# Tuning a minibinder against a polyhydroxyalkanoic acid system protein

The target is a polyhydroxyalkanoic acid system family protein from Limnohabitans sp. Rim8.

Target sequence: MADIEIHRPHGLDLARAQGLAQEWLAQAQNDWGMLCTHSTLAGQDTVTFERVGAKGVLQVDATHFDMHISLGFLLRAYKKKIEETINRNLDEALGRLA

Starting binder sequence: NEEEEEEEEEEERRRKAARIFEKVEEYQKKIKFVLAEAIKAGLSKEEIRAILERMLEEFKREIDEIL

Folding the sequences together gives this model.
Amino acid sequence: MADIEIHRPHGLDLARAQGLAQEWLAQAQNDWGMLCTHSTLAGQDTVTFERVGAKGVLQVDATHFDMHISLGFLLRAYKKKIEETINRNLDEALGRLA
Amino acid sequence: NEEEEEEEEEEERRRKAARIFEKVEEYQKKIKFVLAEAIKAGLSKEEIRAILERMLEEFKREIDEIL
């Protein structure tokens, strides 16, 4: 289904995790030119990201970040590099806040 | 200082990301056009695959130069 699936415990309170998700939403919009949506339901935030050749969903709850990314034909060749970059950014963000 | 170096690296990654998506958009348009022409010309699945593989190789070369 998704080309990249990341399930990461965050160890943060929900408000801080939500703040981080909002920072990532802004980064996706400003740095990557993505079309993004954001909704909140029952303590879970859902952020969608879409640009030509890539789309994804980030869900944030009290305990985890859950990310699912689908890649088009061209970017699928870079699946591993994209996943490594996302994991590295997550490690840096969570290490900084720990 | 290290904070300024990290910001410069992040800005460079952002510029590279923008150029990468510009290439993705360019190649998606090229692929759509080439596939439409190949289908009109009655090319076989093997011939179409060969065309796509060449286009993917070209795309990868351009992306690698950006990275």

Every structure and every verdict on binding here comes from computation, with no experimental measurement behind it.

## Position 21 and the binder's two helices

The starting binder is our first baseline, and it has no reliable modelled placement on the target, so its residues have no known partners. Where does a variant with F21Y, in the first helix, and L56H, in the second, stand in predicted binding? Behind the baseline. It also lacks a reliable placement, so no contacts explain the drop.

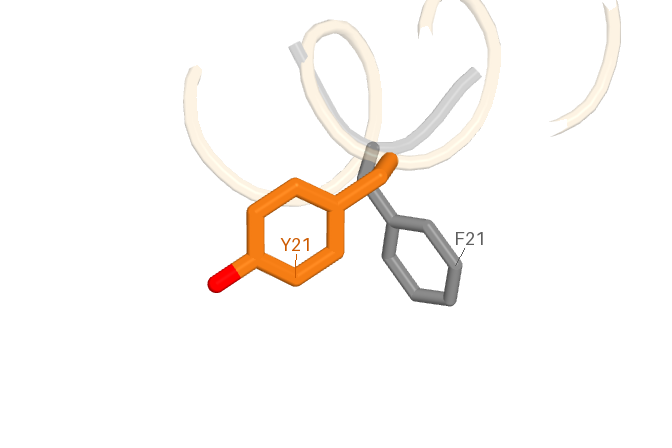
F21Y, with the old binder laid onto the new pose; close-ups show old side chains in gray, new ones in orange and target residues in blue, though none is near enough here. Each close-up shows one of several predicted models, with close polar atoms joined by dashes; the text follows the consensus of the predictions, so the two can differ.

Is F21S with F59M, one mutation in each helix, deleterious to predicted binding? Yes. The binder remains unplaced. Two aromatic rings go at once, and either loss could be responsible.

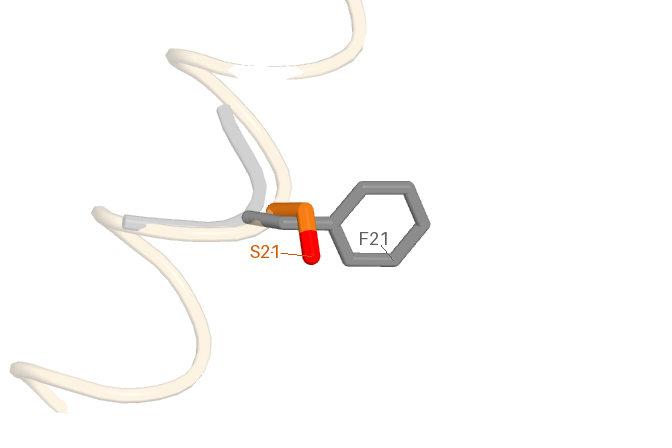
F21S, with the old binder laid onto the new pose and no target residue close enough to draw.

Suppose we claim that A17E with F21R, a helical turn apart, would impair recognition of the target. True? True, in the prediction. The pair puts charges where two nonpolar side chains stood, but without a credible pose that is only a possible cause.

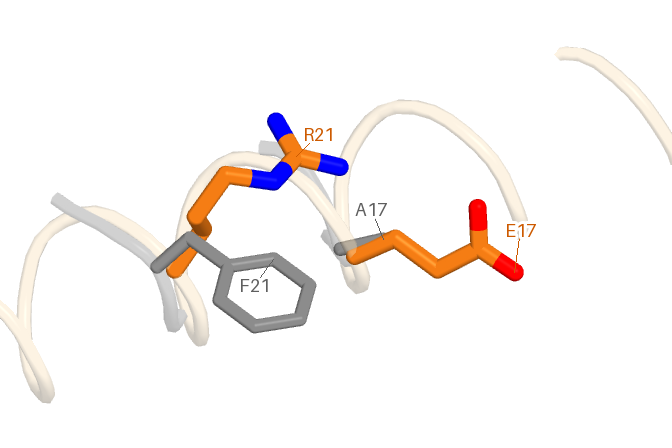
F21R and A17E, with the old binder laid onto the new pose and no target residue within drawing range.

Should we expect Y27L, further along the first helix, to leave binding intact or change it? Change it, for the worse, according to the model. The binder is still unplaced, but this lone mutation suggests that tyrosine's ring or hydroxyl offers something leucine cannot.

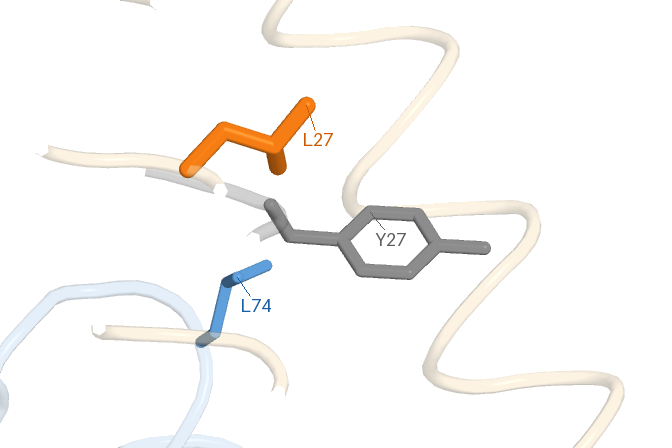
Y27L beside the target's Leu74.

How does F21V with K60E, a charge reversal in the second helix, compare with the baseline? It falls behind in predicted binding. No dependable pose emerges to tell us which mutation matters.

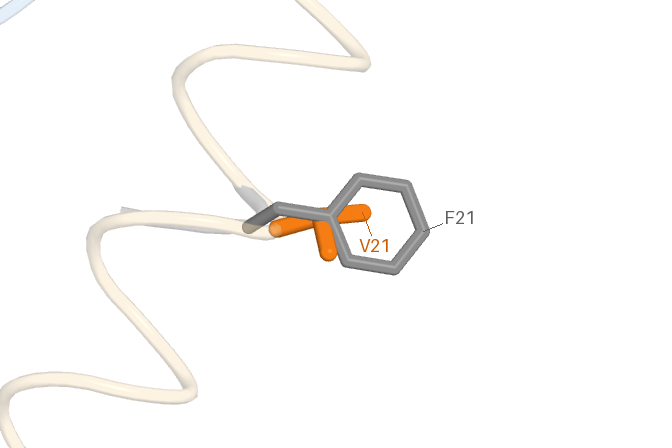
F21V, with the old binder laid onto the new pose and no target residue nearby to draw.

Are R14V and F21I, which put branched nonpolar side chains on the first helix, harmful together? Yes, they are predicted to be. Again there are no trustworthy contacts to explain why.

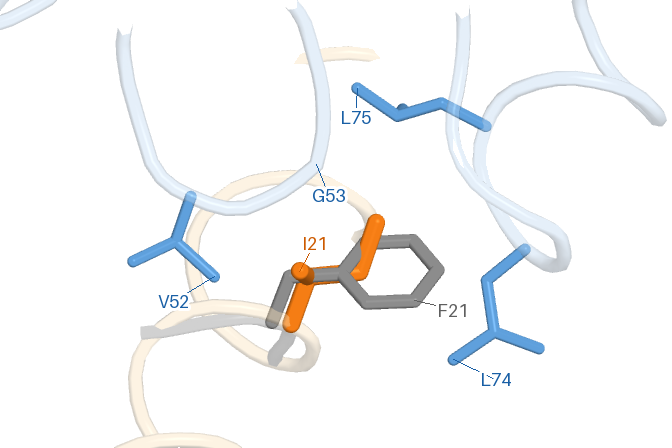
F21I near the target's Val52, Gly53, Leu74 and Leu75, with the old binder laid onto the new pose.

Take the statement that F21W, which enlarges the ring, would impair recognition. Is it true? No, predicted recognition improves, and F21W enters the baseline. The binder now has a credible pose, with Trp21 resting against the target's Arg51 and Leu75 and hydrogen bonding to the backbone of its Trp32. The broad indole ring and its NH donor plausibly help settle the helix there.

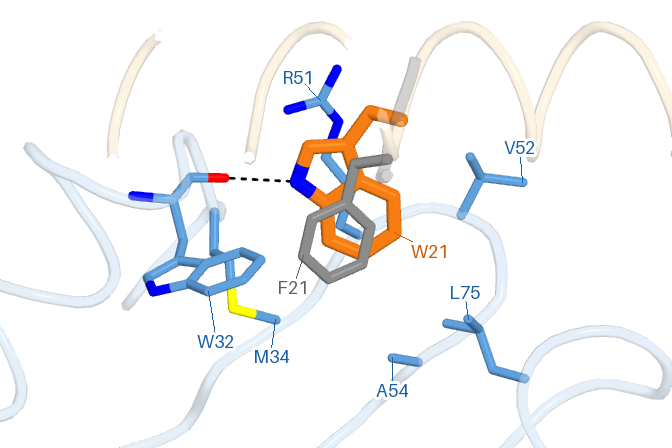
F21W among the target's Trp32, Met34, Arg51, Val52, Ala54 and Leu75.

## Facing the target's Tyr78, Trp32 and Phe73

The binder's Glu5 has no lasting target contact, while its Lys60 lies against the target's Ala77 and Tyr78 and hydrogen bonds to Tyr78 through its own backbone. Would E5S with K60Y leave predicted binding intact? It changes it, much for the worse, and the pose becomes unreliable. Lys60 is the likelier loss, since a rigid ring may fit poorly where a flexible chain lay, but Glu5 changes too.

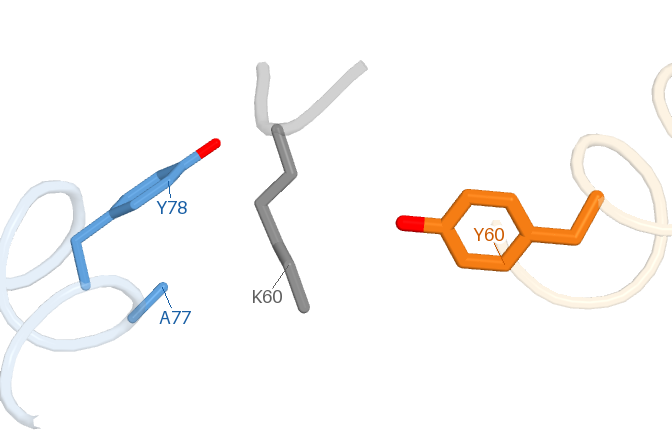
K60Y by the target's Ala77 and Tyr78, with the variant laid onto the earlier design's pose.

The binder's Ala17 sits against the target's Trp32. Where does A17T stand relative to the baseline? Behind it in predicted binding, with no secure pose. Threonine adds a branch and a hydroxyl, which this version of the interface seems not to accommodate.

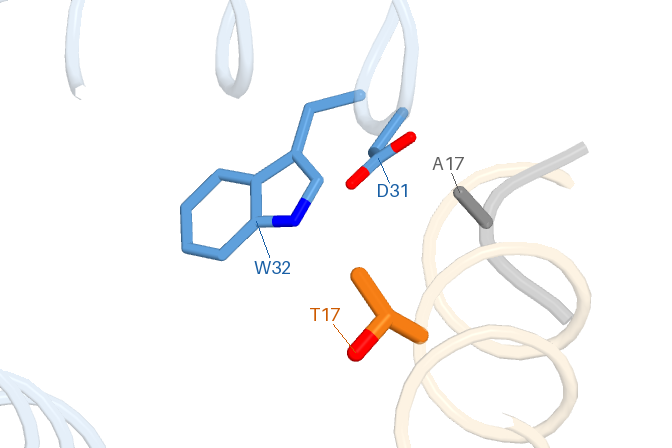
A17T next to the target's Asp31 and Trp32.

Now A17T comes with W21F, altering both that contact and the ring that reaches the target's Trp32, Arg51 and Leu75. Is the pair deleterious? No, it is about neutral in the prediction, and the baseline stays.

Thr17 meets the target's Trp32, and Phe21 meets its Trp32, Met34 and Arg51. The binder's Arg13 gains a salt bridge to the target's Glu92, while the binder's Tyr27 and Ile31 lose contacts with the target's Leu74 and Phe73, respectively. These trades may cancel out. Evidently the effect of Thr17 depends on the residues around it.

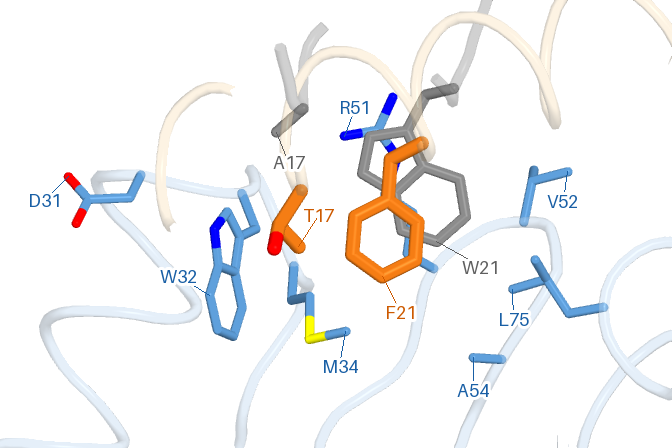
W21F and A17T with target residues including Asp31, Trp32, Met34, Arg51 and Leu75.

The binder's Ile31 nestles against the target's Phe73 and Leu74, and its Leu52 only grazes Phe73. Is it true that I31L with L52Y would impair recognition? True, as modelled, and the pose is no longer dependable. Reshaping one side chain and enlarging the other may spoil the fit to this greasy patch, though their effects cannot be separated.

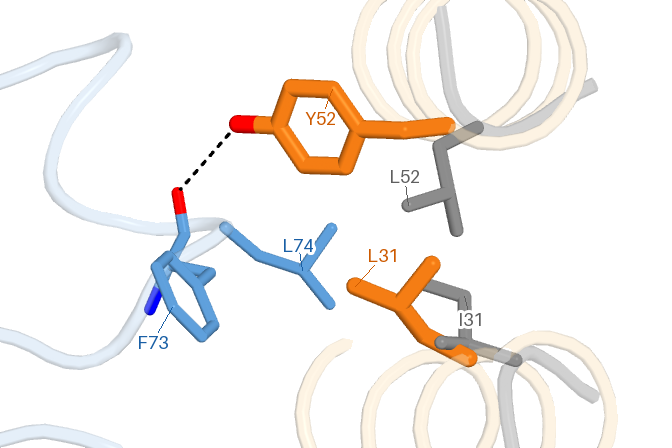
I31L and L52Y beside the target's Phe73 and Leu74.

## Around the target's Arg51 and Trp32

The binder's Asn1 makes no steady contact, and its Glu25 leans on the target's Val52. Should we expect N1H with E25D to change binding? Yes, for the better by prediction, and both join the baseline.

Asp25 forms a salt bridge with the target's Arg51, and the binder's Gln28 takes up contact with Val52. Meanwhile Trp21 loses its hydrogen bond and Ala17 loosens from the target's Trp32. His1 has no steady partner, so the shorter acid pairing with arginine is the likelier cause, though it is not tested alone.

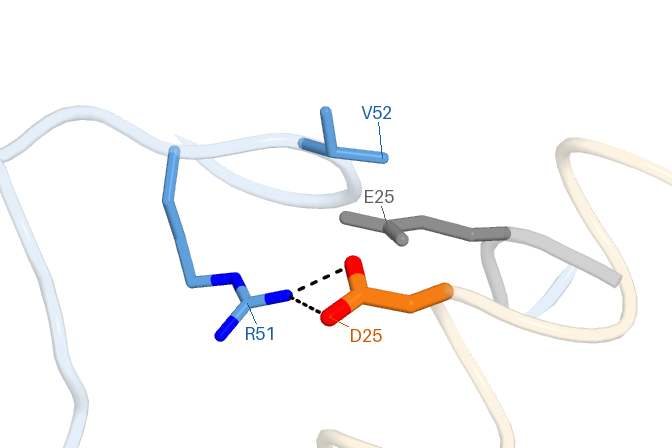
E25D with the target's Arg51 and Val52.

The binder's Ala17 now only brushes the target's Trp32, and its Glu2 has no regular partner. Where does E2N with A17T stand? Ahead of the baseline in predicted binding, so both are kept. Thr17 rests against Trp32, while Asn2 finds no steady contact. Threonine may fill a gap opened by the previous trial, which would explain why it suits this baseline and not the earlier one. Asn2 could also contribute indirectly.

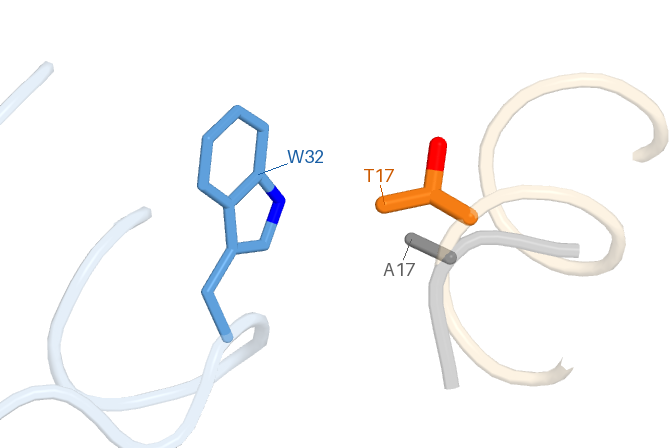
A17T against the target's Trp32.

At this point the binder's Trp21 touches the target's Trp32, Met34, Arg51 and Leu75, and its Asp64 hydrogen bonds to the target's Tyr78. Is W21F with D64N deleterious? No, it is predicted to be advantageous, and both mutations are carried forward.

Phe21 keeps the contacts with Trp32, Met34 and Arg51, exchanges Leu75 for Ala54, and hydrogen bonds to Arg51 through its own backbone. Asn64 preserves the bond to Tyr78. The binder's Glu10 gains a salt bridge to the target's Arg96, although it and the binder's Glu9 come close to the target's like-charged Glu92. The smaller ring may seat better alongside Thr17, but D64N may share the credit.

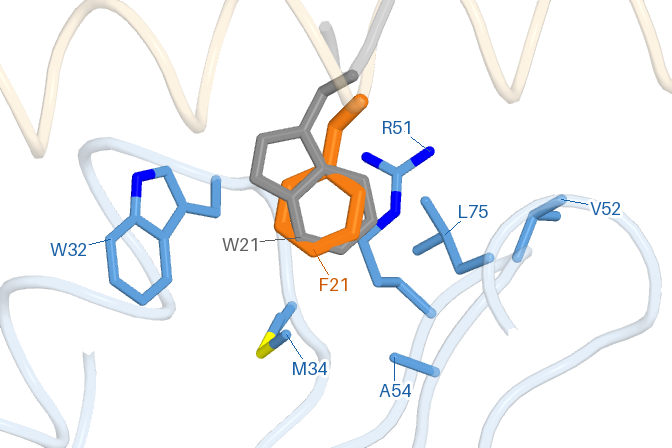
W21F among the target's Trp32, Met34, Arg51, Val52, Ala54 and Leu75.

## From the target's Leu74 and Tyr78 to its Arg51

The binder's Phe59 lies against the target's Leu74 and Leu75. Would it be true to say that F59A impairs recognition? True, and the predicted loss is large, with no reliable pose left. Because the mutation comes alone, it is good evidence that this position matters. Alanine probably leaves a hollow beside the leucines and may also weaken the binder's own core.

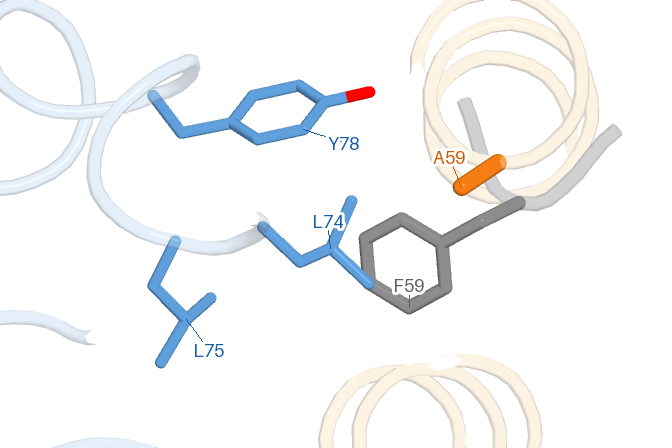
F59A near the target's Leu74, Leu75 and Tyr78.

The binder's Ala18 just skims the target's Asp31 and Trp32, and its Lys60 still lies along the target's Tyr78, with the backbone hydrogen bond in place. Will A18L with K60Y leave binding intact? No, predicted binding changes sharply for the worse and the placement becomes uncertain. Both trials containing K60Y go badly, which casts suspicion on it, but leucine could also crowd the helix at position 18.

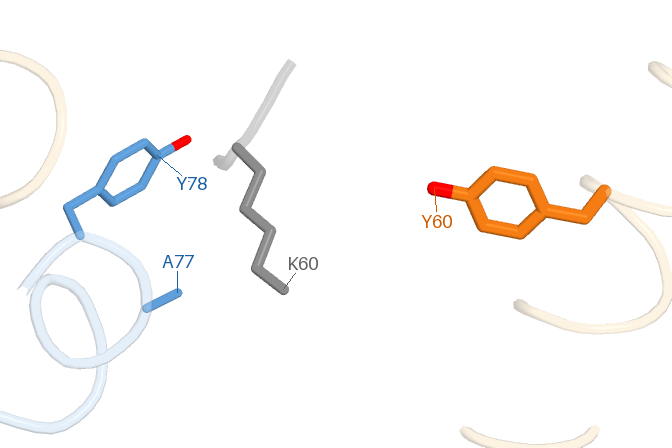
K60Y by the target's Ala77 and Tyr78, with the variant laid onto the earlier design's pose.

The binder's Arg13 forms a salt bridge with the target's Glu92, hydrogen bonds to its Asn89 and rests against its Arg88 despite their matching charges. The binder's Phe21 spans the target's Trp32, Met34, Arg51 and Ala54. Where does R13Q with F21M stand? Far behind the baseline in predicted binding. Gln13 holds no steady contact, and Met21 retains only Arg51. Glutamine lacks arginine's charge and reach, and methionine lacks a flat ring, so both may contribute.

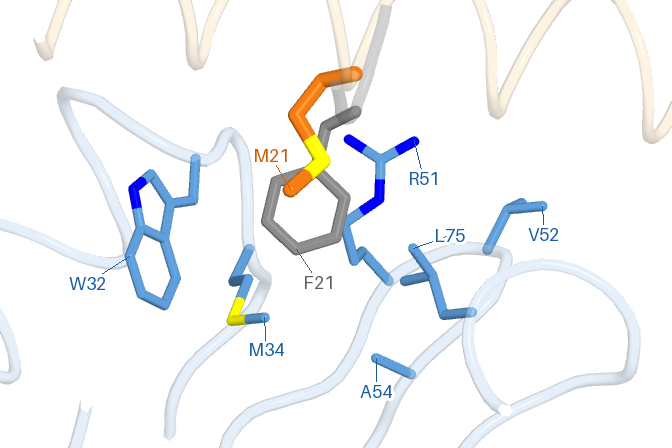
F21M with the target's Trp32, Met34, Arg51, Val52, Ala54 and Leu75.

The binder's Glu3 makes only glancing contact with the target's Arg96, while Phe21 occupies its site between the target's Trp32 and Arg51. Is E3D with F21S deleterious? Yes, severely so in the prediction, and the model can no longer place the binder with confidence. Serine is probably too small and polar to replace the ring, although E3D is not ruled out.

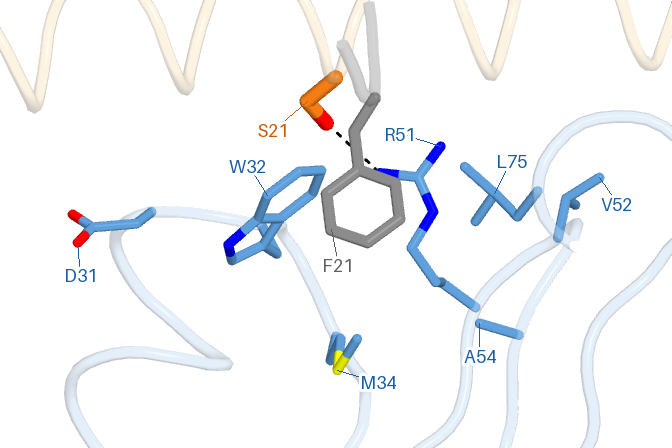
F21S with target residues including Asp31, Trp32, Met34, Arg51 and Leu75.

## What this target wants from a binder

The best design carries N1H, E2N, A17T, E25D and D64N, with position 21 back at its original phenylalanine. Its modelled interface is confident, and its predicted binding is far better than the start's.

Final binder sequence: HNEEEEEEEEEERRRKTARIFEKVDEYQKKIKFVLAEAIKAGLSKEEIRAILERMLEEFKREINEIL

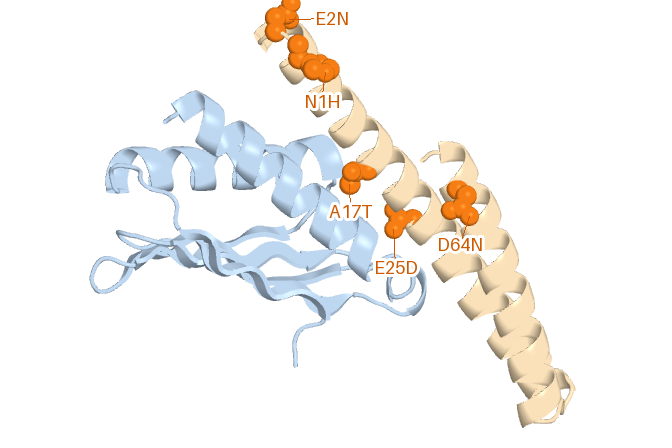
The final complex, with the target in pale blue, the binder in pale orange and side chains that differ from the start as orange spheres.

The predictions favor a large, flat side chain at binder position 21, facing the target's Trp32, Met34 and Arg51. Tryptophan helps early, and phenylalanine serves in the best design. Other replacements, even tyrosine, fare worse, though always in company with a second mutation. Nearby, the models favor aspartate at 25 to pair with the target's Arg51 and, depending on its surroundings, threonine at 17 against Trp32.

The target's Phe73, Leu74 and Leu75 appear to want bulky hydrophobic cover, supplied by the binder's Val24, Tyr27, Ile31, Leu56 and Phe59. Single mutations support keeping Phe59 and, in the starting binder, Tyr27. The target's Tyr78 is cradled by the binder's Lys60, Ile63 and Leu67, with a hydrogen bond from Asn64.

Toward the start of the first helix, the modelled interface relies on complementary charges. The binder's Arg13 and Arg14 pair with the target's Glu92 and Asp31, respectively, and the binder's Glu6 and Glu10 pair with the target's Arg96.

The predictions argue most directly against stripping the ring from position 59. With less certainty, since those mutations come in pairs, they also discourage a small or flexible residue at 21, tyrosine at 60, extra bulk at 18 and loss of the positive charge at 13.